The target is an SCP2 domain-containing protein from Bacillota: MKFRRLITGIGLKFLGKGLVSCSKIEKAIQKELEFYEDGFIIELKVFNTDTQVAVEKVGNNFKYLGSNYNRAPDLSIAFKSYEAALMLILGQIGVYEGYAQHRFIVKGDLIASMPFIRILYYVEAYLFPKIISKKILKEIPKLSSNKIKAYIRLIA

The starting design is a 77-residue helical minibinder: DEELRREVKPFVQEMRDNPKALARLLLAILSNNEVRLARILYEELEEEFPGDPAFQFFLEAIKEELEEAERRERRRQ

Here is the predicted structure of the unmutated complex.
């Protein structure tokens, strides 16, 4: 329990920072953000815990609020357990699969949740390859086809 | 360190059939500057997956990032 709580907290922070960075480069996310007014706060948490993060819509992007925020969220997406949160964060299930299986509780406007669910889909698809891609390009100037295939298998 | 390792090892073994999930966990931990936990997880993953070329390629890519993070951590102390 303590270890899963620890890595879930780390994972939510990672996801929150991923929301911020992906919002700066992914046009599909920027289009979804048009639904929200500036200052709209979205919280991701484990239900009935303080294991949480929040982001704020500012212009066409997200701003990272961290885990210790004193502003009430406009939309809260709460995973039903640490296990449910980890399954999504670690890519064991997809965002739409988790939504369809009722693994999280939506508090706030349900219609407002739909653009955010689509944003999470984009973030999950792109979040992990960037650190590996940068490293591969820097460390191995001549990439072999086997190393490229191994990298694609890992991120797919 | 020994207490963390005792919790990390069973988790890695439980998740051994999903190496992609374990790779994502290591990335998340390292990107959040949890250097000590990242080192422990890295070592357990290296021990658990010695014959997986794709996973060993990932670990090689992460190794330098981890070592750089450890150097930064030592300078702050």
């Amino acid at each position: 329990m303590k270890f899963r709580r620890l890595i879930t907290g780390i994972g939510l922070k990672f996801l929150g920072k991923g929301l911020v960075s992906c919002s700066k480069i992914e046009k599909a996310i920027q289009k979804e953000l048009e639904f929200y007014e500036d200052g709209f706060i979205i919280e991701l948490k484990v239900f009935n815990t303080d294991t949480q993060v929040a982001v704020e819509k500012v212009g066409n992007n997200f701003k990272y609020l961290g885990s210790n925020y004193n502003r009430a969220p406009d939309l809260s997406i709460a995973f039903k357990s640490y296990e449910a949160a980890l399954m999504l964060i670690l890519g064991q299930i997809g965002v739409y699969e988790g939504y369809a299986q009722h693994r999280f509780i939506v508090k706030g406007d349900l219609i407002a949740s739909m653009p955010f669910i689509r944003i999470l889909y984009y973030v999950e698809a792109y979040l992990f390859p960037k650190i590996i891609s940068k490293k591969i390009l820097k460390e191995i100037p001549k990439l072999s086809s086997n190393k490229i295939k191994a990298y694609i298998r890992l991120i797919a | 360190d020994e207490e963390l390792r005792r919790e990390v090892k069973p988790f890695v073994q439980e998740m051994r059939d999903n190496p992609k999930a374990l790779a994502r966990l290591l990335l998340a931990i390292l990107s959040n500057n949890e250097v000590r936990l990242a080192r422990i997880l890295y070592e357990e993953l290296e021990e658990e997956f010695p014959g997986d070329p794709a996973f060993q390629f990932f670990l090689e890519a992460i190794k330098e990032e981890l070592e750089e993070a450890e150097r930064r951590e030592r300078r702050r102390q």

The site is largely helical and hydrophobic. Binder helix 1 lies against target Phe3, Arg4 and Ile7, helix 2 covers target Ile10, Phe14, Leu90 and Phe128, and helix 4 reaches target Ile140. Salt bridges join binder Glu14 to target Arg4 and binder Arg24 to target Glu124. All structures and binding changes described here are computed predictions, not observations.

The first step is Met15→Ser/Lys20→Gln. Met15, in helix 1, rests against target Gln92, while Lys20, in helix 2, has no lasting contact. Should the binder carry both replacements, its predicted affinity falls, so the starting design remains the current lead. Gln20 reaches target Phe128 and Ile132, but Ser15 loses hold of the target. Lost methionine packing may be the cost, although the two effects cannot be separated.

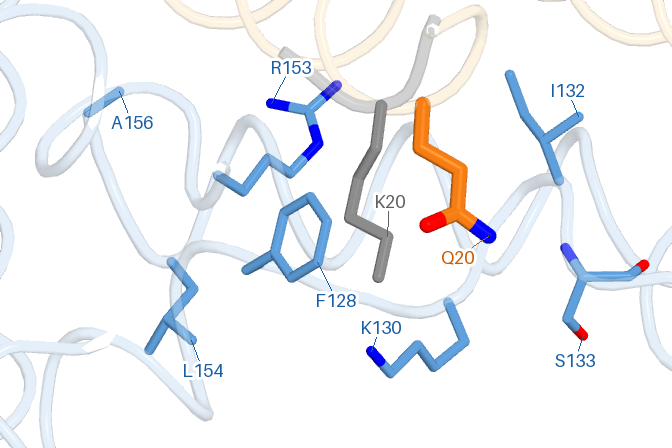
Lys20→Gln near target Phe128 and Ile132, with the old side chain gray, the new one orange and target residues blue. In every panel, a dashed line is a polar contact in that particular model; the text goes by what most predictions agree on, which may be fewer bonds.

Lys20→Ile/Leu25→Tyr changes the same lysine and a helix 2 leucine that sits against target Ile7 and Leu90. This variant is likely to bind far less avidly than the current lead. No reliable pose emerges, so contacts cannot explain the result, but a bulky, hydroxyl-bearing ring may fit poorly in the leucine's place.

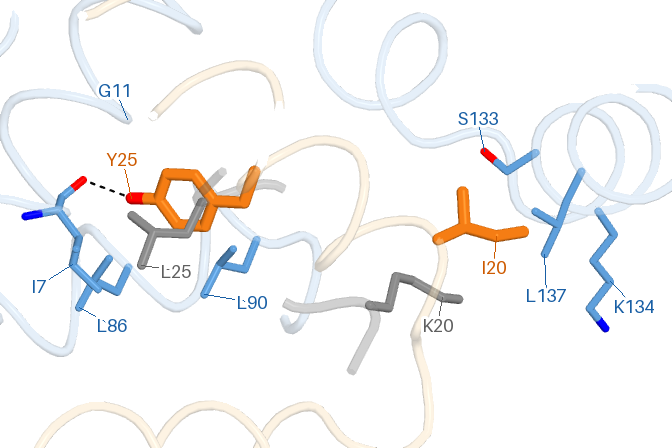
Lys20→Ile/Leu25→Tyr, with target Ile7, Leu90, Ser133 and Leu137.

Ala28→Lys replaces a small helix 2 residue that touches target Phe14. The predicted outcome is a large loss of binding. Again the binder cannot be placed with confidence. Forcing a charge against a hydrophobic surface is a plausible cause.

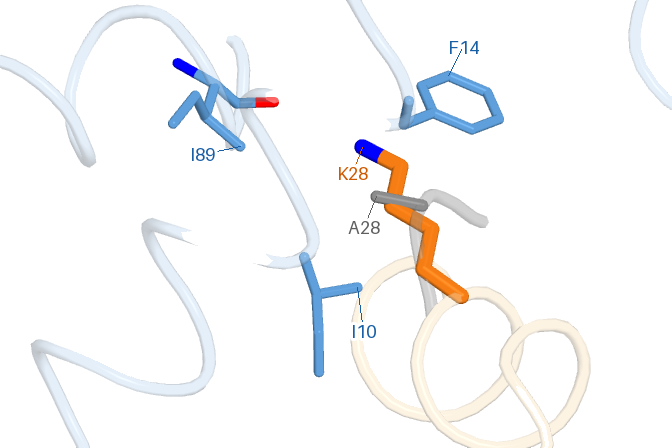
Ala28→Lys, with target Ile10, Phe14 and Ile89.

Lys20→Ala shortens the unengaged lysine on its own. Set side by side, the variant and the current lead are predicted to bind about equally, and the replacement is not kept. Ala20 only grazes target Leu137, suggesting that neither side chain contributes much in this pose.

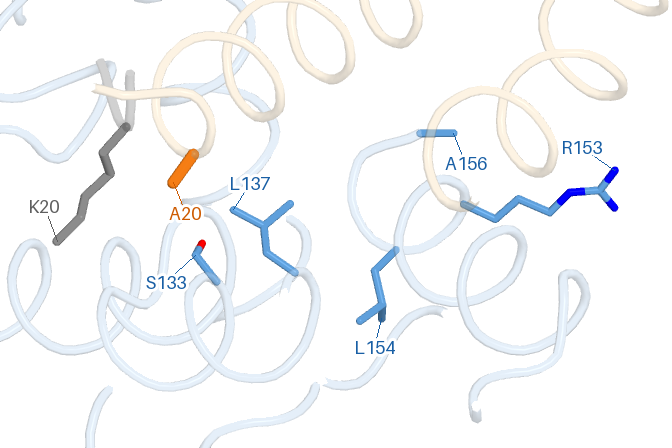
Lys20→Ala, with target Ser133, Leu137 and Leu154.

Phe11→Gln removes a helix 1 ring that lies against target Phe3, Arg4 and Ile7. Think of it as a downgrade to predicted binding. The binder adopts a different pose, with Gln11 beside target Ile148, Lys149 and Ile152. The ring probably anchors helix 1 in a way that a flexible amide cannot.

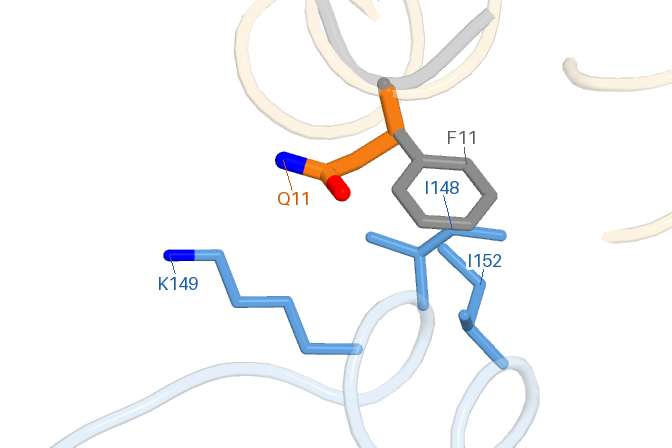
Phe11→Gln, with the old binder laid onto the new pose beside target Ile148, Lys149 and Ile152.

Glu7→Gly removes a helix 1 side chain that leans on target Phe3. Should the binder carry it, affinity is expected to rise, and this variant becomes the current lead. Gly7 scarcely meets that ring, but the pose shifts. In helix 4, binder Phe57 gains target Leu143 and Tyr151, and binder Glu65 forms a salt bridge with target Lys135. Removing a carboxylate from beside a hydrophobic residue may let the whole binder settle better.

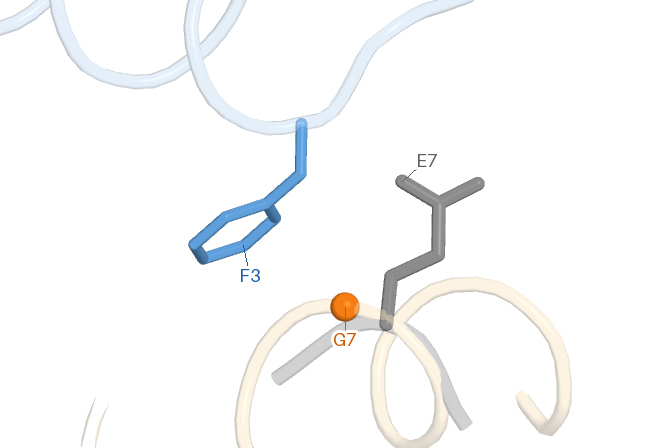
Glu7→Gly beside target Phe3.

Glu65→Gln neutralizes the binder's side of that salt bridge to target Lys135. The variant is likely to bind about as well as the current lead, which keeps Glu65. Gln65 hydrogen-bonds to the same lysine, apparently an adequate substitute for the charge pair.

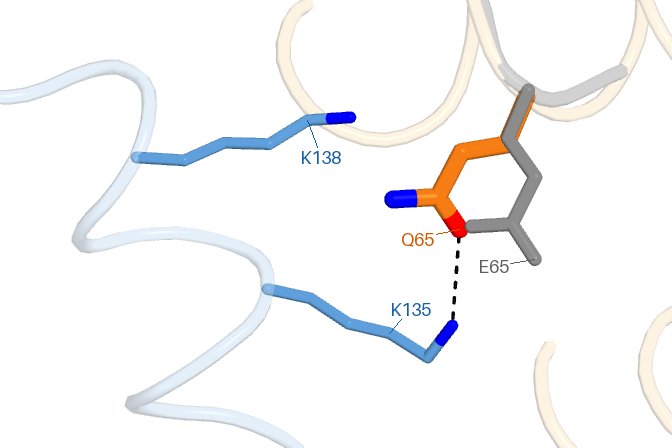
Glu65→Gln, with target Lys135 and Lys138.

Gly7→Asn/Asn33→Gly alters the glycine that brushes target Phe3 and a loop residue with no stable contact. The computed outcome is no real change in binding, and neither replacement is kept. Asn7 lies against target Phe3, and Gly33 stays free. Binder Leu27 gains target Phe14, while binder Phe57 loses target Tyr151. Tolerance of asparagine hints that position 7 benefits more from losing glutamate than from glycine itself.

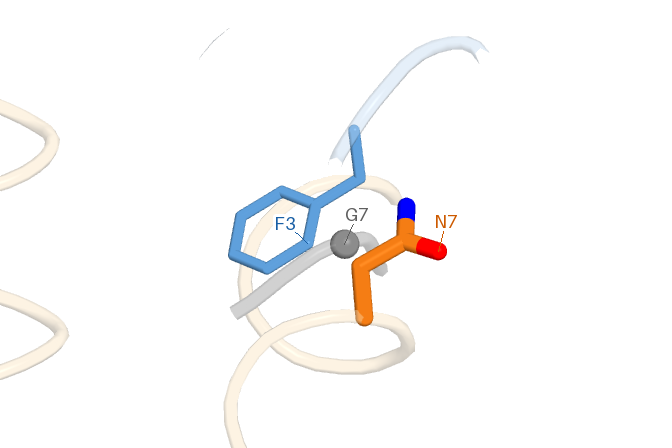
Gly7→Asn beside target Phe3.

Pro19→Arg/Glu65→Val replaces an unengaged helix 2 proline and the partner of target Lys135. Against the current lead, the variant is predicted to bind about the same, and it is set aside. In a shifted pose, Arg19 skims target Leu154 and Val65 meets target Ile136, Glu139 and Ile140. Binder Phe57 loses target Leu143 and Tyr151, so gains and losses may cancel.

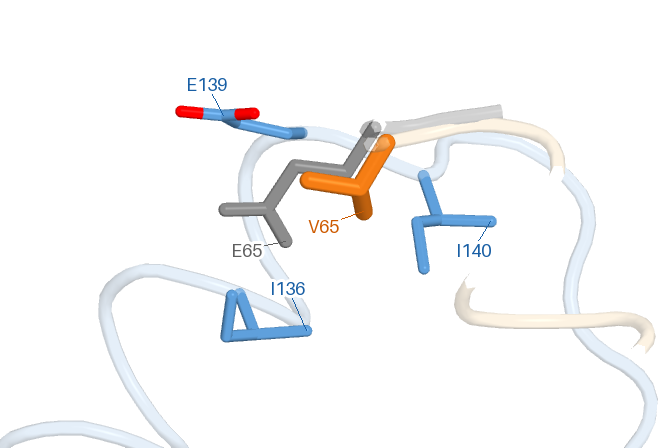
Glu65→Val, with the old binder laid onto the new pose beside target Ile136, Glu139 and Ile140.

Lys20→Met revisits the lysine, which in the current lead hydrogen-bonds to the backbone of target Ala156. Count it as a downgrade to modelled binding. Met20 touches target Ser133, the pose moves, and binder Phe57 leaves target Leu143 and Tyr151. Methionine's side chain cannot donate that hydrogen bond. Alanine may have been harmless earlier because the lysine then had no such bond to lose.

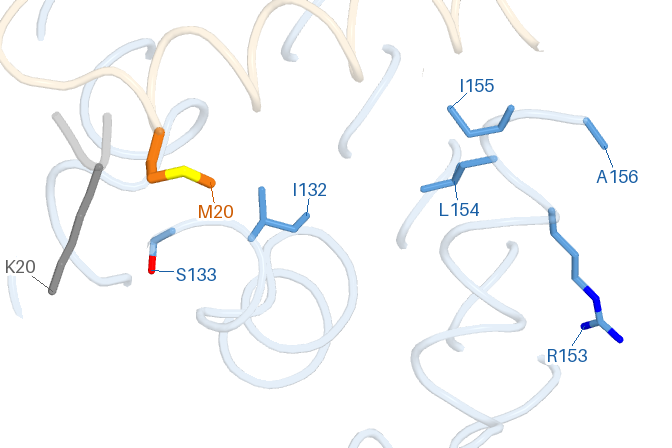
Lys20→Met, with target Ser133, Leu154 and Ala156.

Asn32→Thr changes a helix 2 residue that touches target Ile10 and hydrogen-bonds to target Lys17. Should the binder carry it, predicted affinity holds steady, so the current lead stands. Thr32 lies against target Ile10, Lys13 and Phe14, seemingly trading a hydrogen bond for packing of similar worth.

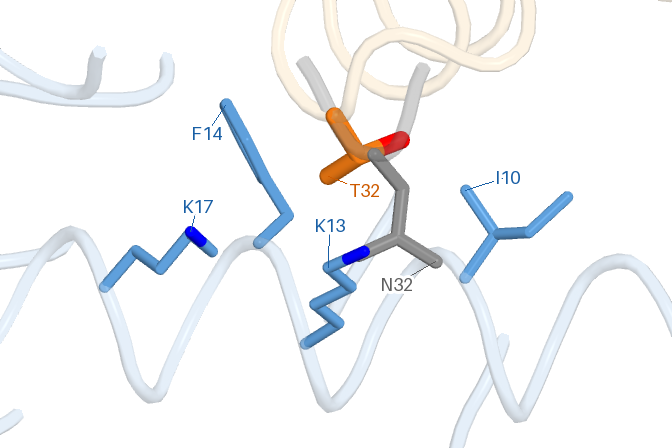
Asn32→Thr, with target Ile10, Lys13, Phe14 and Lys17.

Lys20→Glu/Leu37→Ile reverses the charge of the lysine bonded to target Ala156 and reshapes a helix 3 leucine in light contact with target Phe3, Leu6, Ile7 and Ile10. The variant is likely to bind much less avidly than the current lead. Glu20 moves to target Ile132 and Ser133, and Ile37 meets target Leu6. The shifted binder loses its Phe57 contact with target Tyr151 and its salt bridge to target Lys135. Charge reversal could explain this, but Ile37 may share the blame.

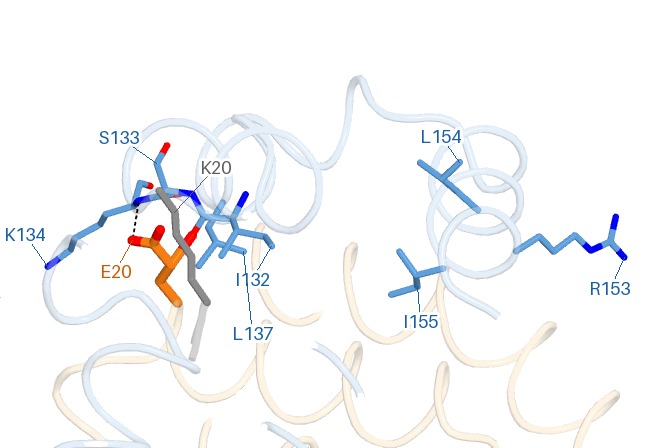
Lys20→Glu, with target Ile132, Ser133 and Lys134.

In Asn18→His/Arg24→Asn, the original loop asparagine only brushes target Gln92. Arg24, in helix 2, lies along target Leu90 and Phe128, pairs with target Glu124 and hydrogen-bonds to the backbone of target Ile89. Compared with the current lead, the variant is predicted to bind more weakly. His18 remains peripheral, while Asn24 keeps the packing and bonds to the backbone of target Leu90. The pose shifts and the salt bridge is gone, a plausible cause that this paired step cannot isolate.

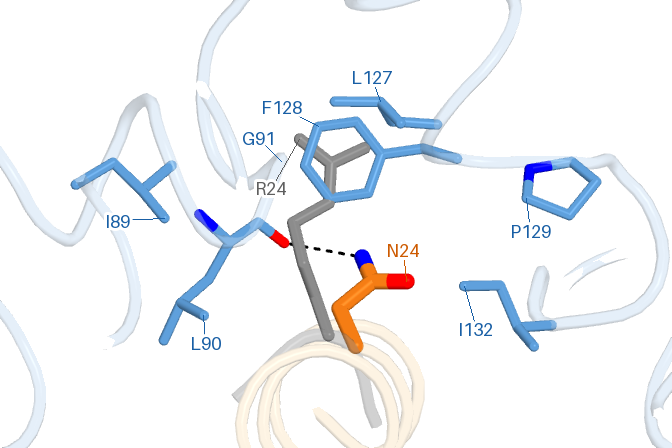
Arg24→Asn, with target Ile89, Leu90 and Phe128.

Ala28→Ile/Asn32→Thr changes the alanine on target Phe14 and the asparagine that contacts target Ile10 and Lys17. The predicted outcome is a gain in binding, and both replacements enter the current lead. Ile28 spans target Ile10, Phe14 and Phe128, and Thr32 touches target Ile10 and Phe14, though binder Ile29 loses target Ile10. Because Thr32 alone was neutral, Ile28 probably supplies the gain, perhaps with its neighbor's help. Its branched hydrocarbon suits a nonpolar patch where lysine would bring an unpaired charge.

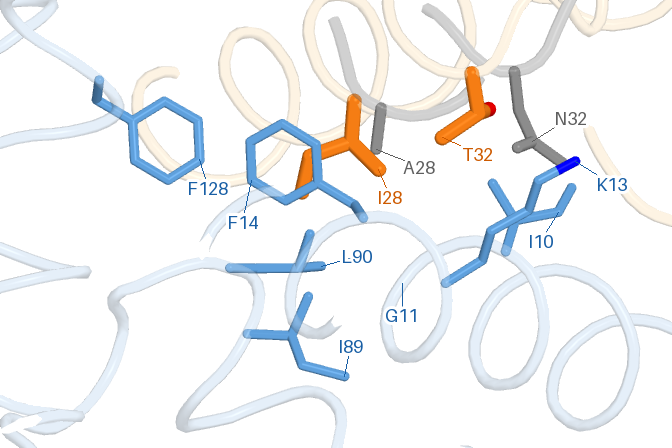
Ala28→Ile/Asn32→Thr, with target Ile10, Phe14 and Phe128.

Leu25→Trp enlarges the leucine seated against target Ile7 and Leu90. Think of it as a severe downgrade to predicted binding. Trp25 additionally reaches target Gly11, Leu86 and Ile89, but binder Arg24 loses its packing against target Leu90 and Gly91, and binder Phe11 loses target Arg4. A large ring probably crowds this spot and displaces its neighbors, which also fits the earlier tyrosine variant.

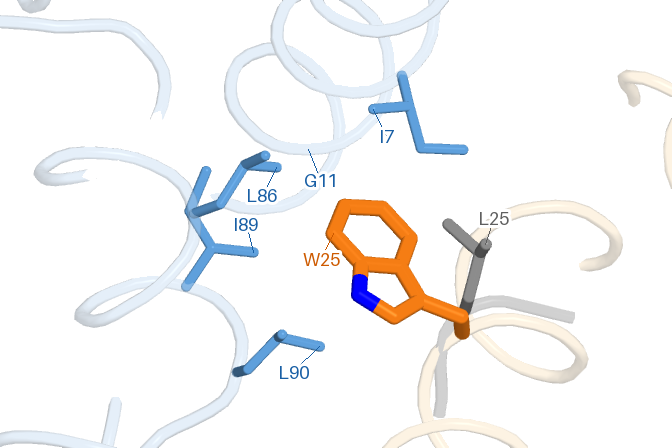
Leu25→Trp, with target Ile7, Gly11, Leu86, Ile89 and Leu90.

Phe11→Tyr adds a hydroxyl to the ring lying against target Phe3, Arg4 and Ile7. Should the binder carry it, affinity is expected to stay level, and Phe11 is retained. Tyr11 keeps the same partners, supporting the inference that the aromatic ring is what matters.

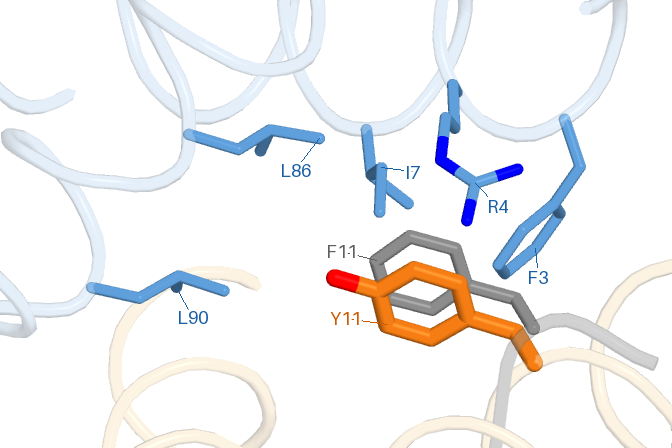
Phe11→Tyr, with target Phe3, Arg4 and Ile7.

The best design carries Glu7→Gly/Ala28→Ile/Asn32→Thr. It has a confidently modelled interface and is predicted to bind far better than the starting design: DEELRRGVKPFVQEMRDNPKALARLLLIILSTNEVRLARILYEELEEEFPGDPAFQFFLEAIKEELEEAERRERRRQ

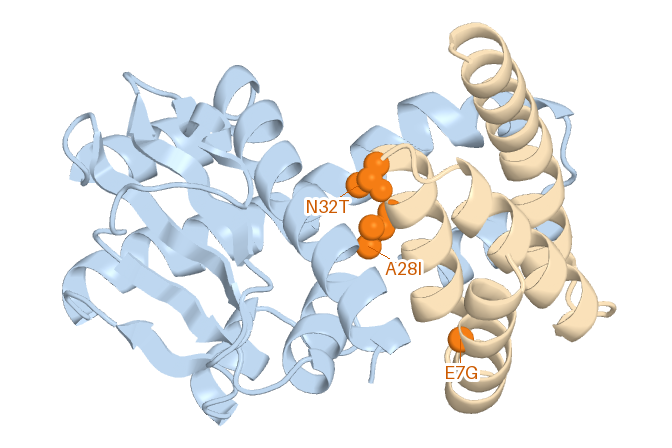
The final complex, with the target pale blue, the binder pale orange and side chains that differ from the start as orange spheres.

For this target, the predictions favor a closely fitted hydrophobic center. On the binder, that means an aromatic ring at position 11 against target Phe3 and Ile7, leucine at 25 against target Ile7 and Leu90, and isoleucine at 28 among target Ile10, Phe14 and Phe128. Binder Phe57 extends the packing to target Ile140, Leu143 and Tyr151.

Around that center, they favor binder Arg24 opposite target Glu124, binder Lys20 near target Ala156, and a small, uncharged residue at binder position 7. Binder positions 32 and 65 are more forgiving, accepting asparagine or threonine and glutamate or glutamine, respectively. The choices to avoid are glutamate at 7, a flexible polar residue at 11, large rings at 25, lysine at 28, and replacements that give up the polar contacts at 20 and 24.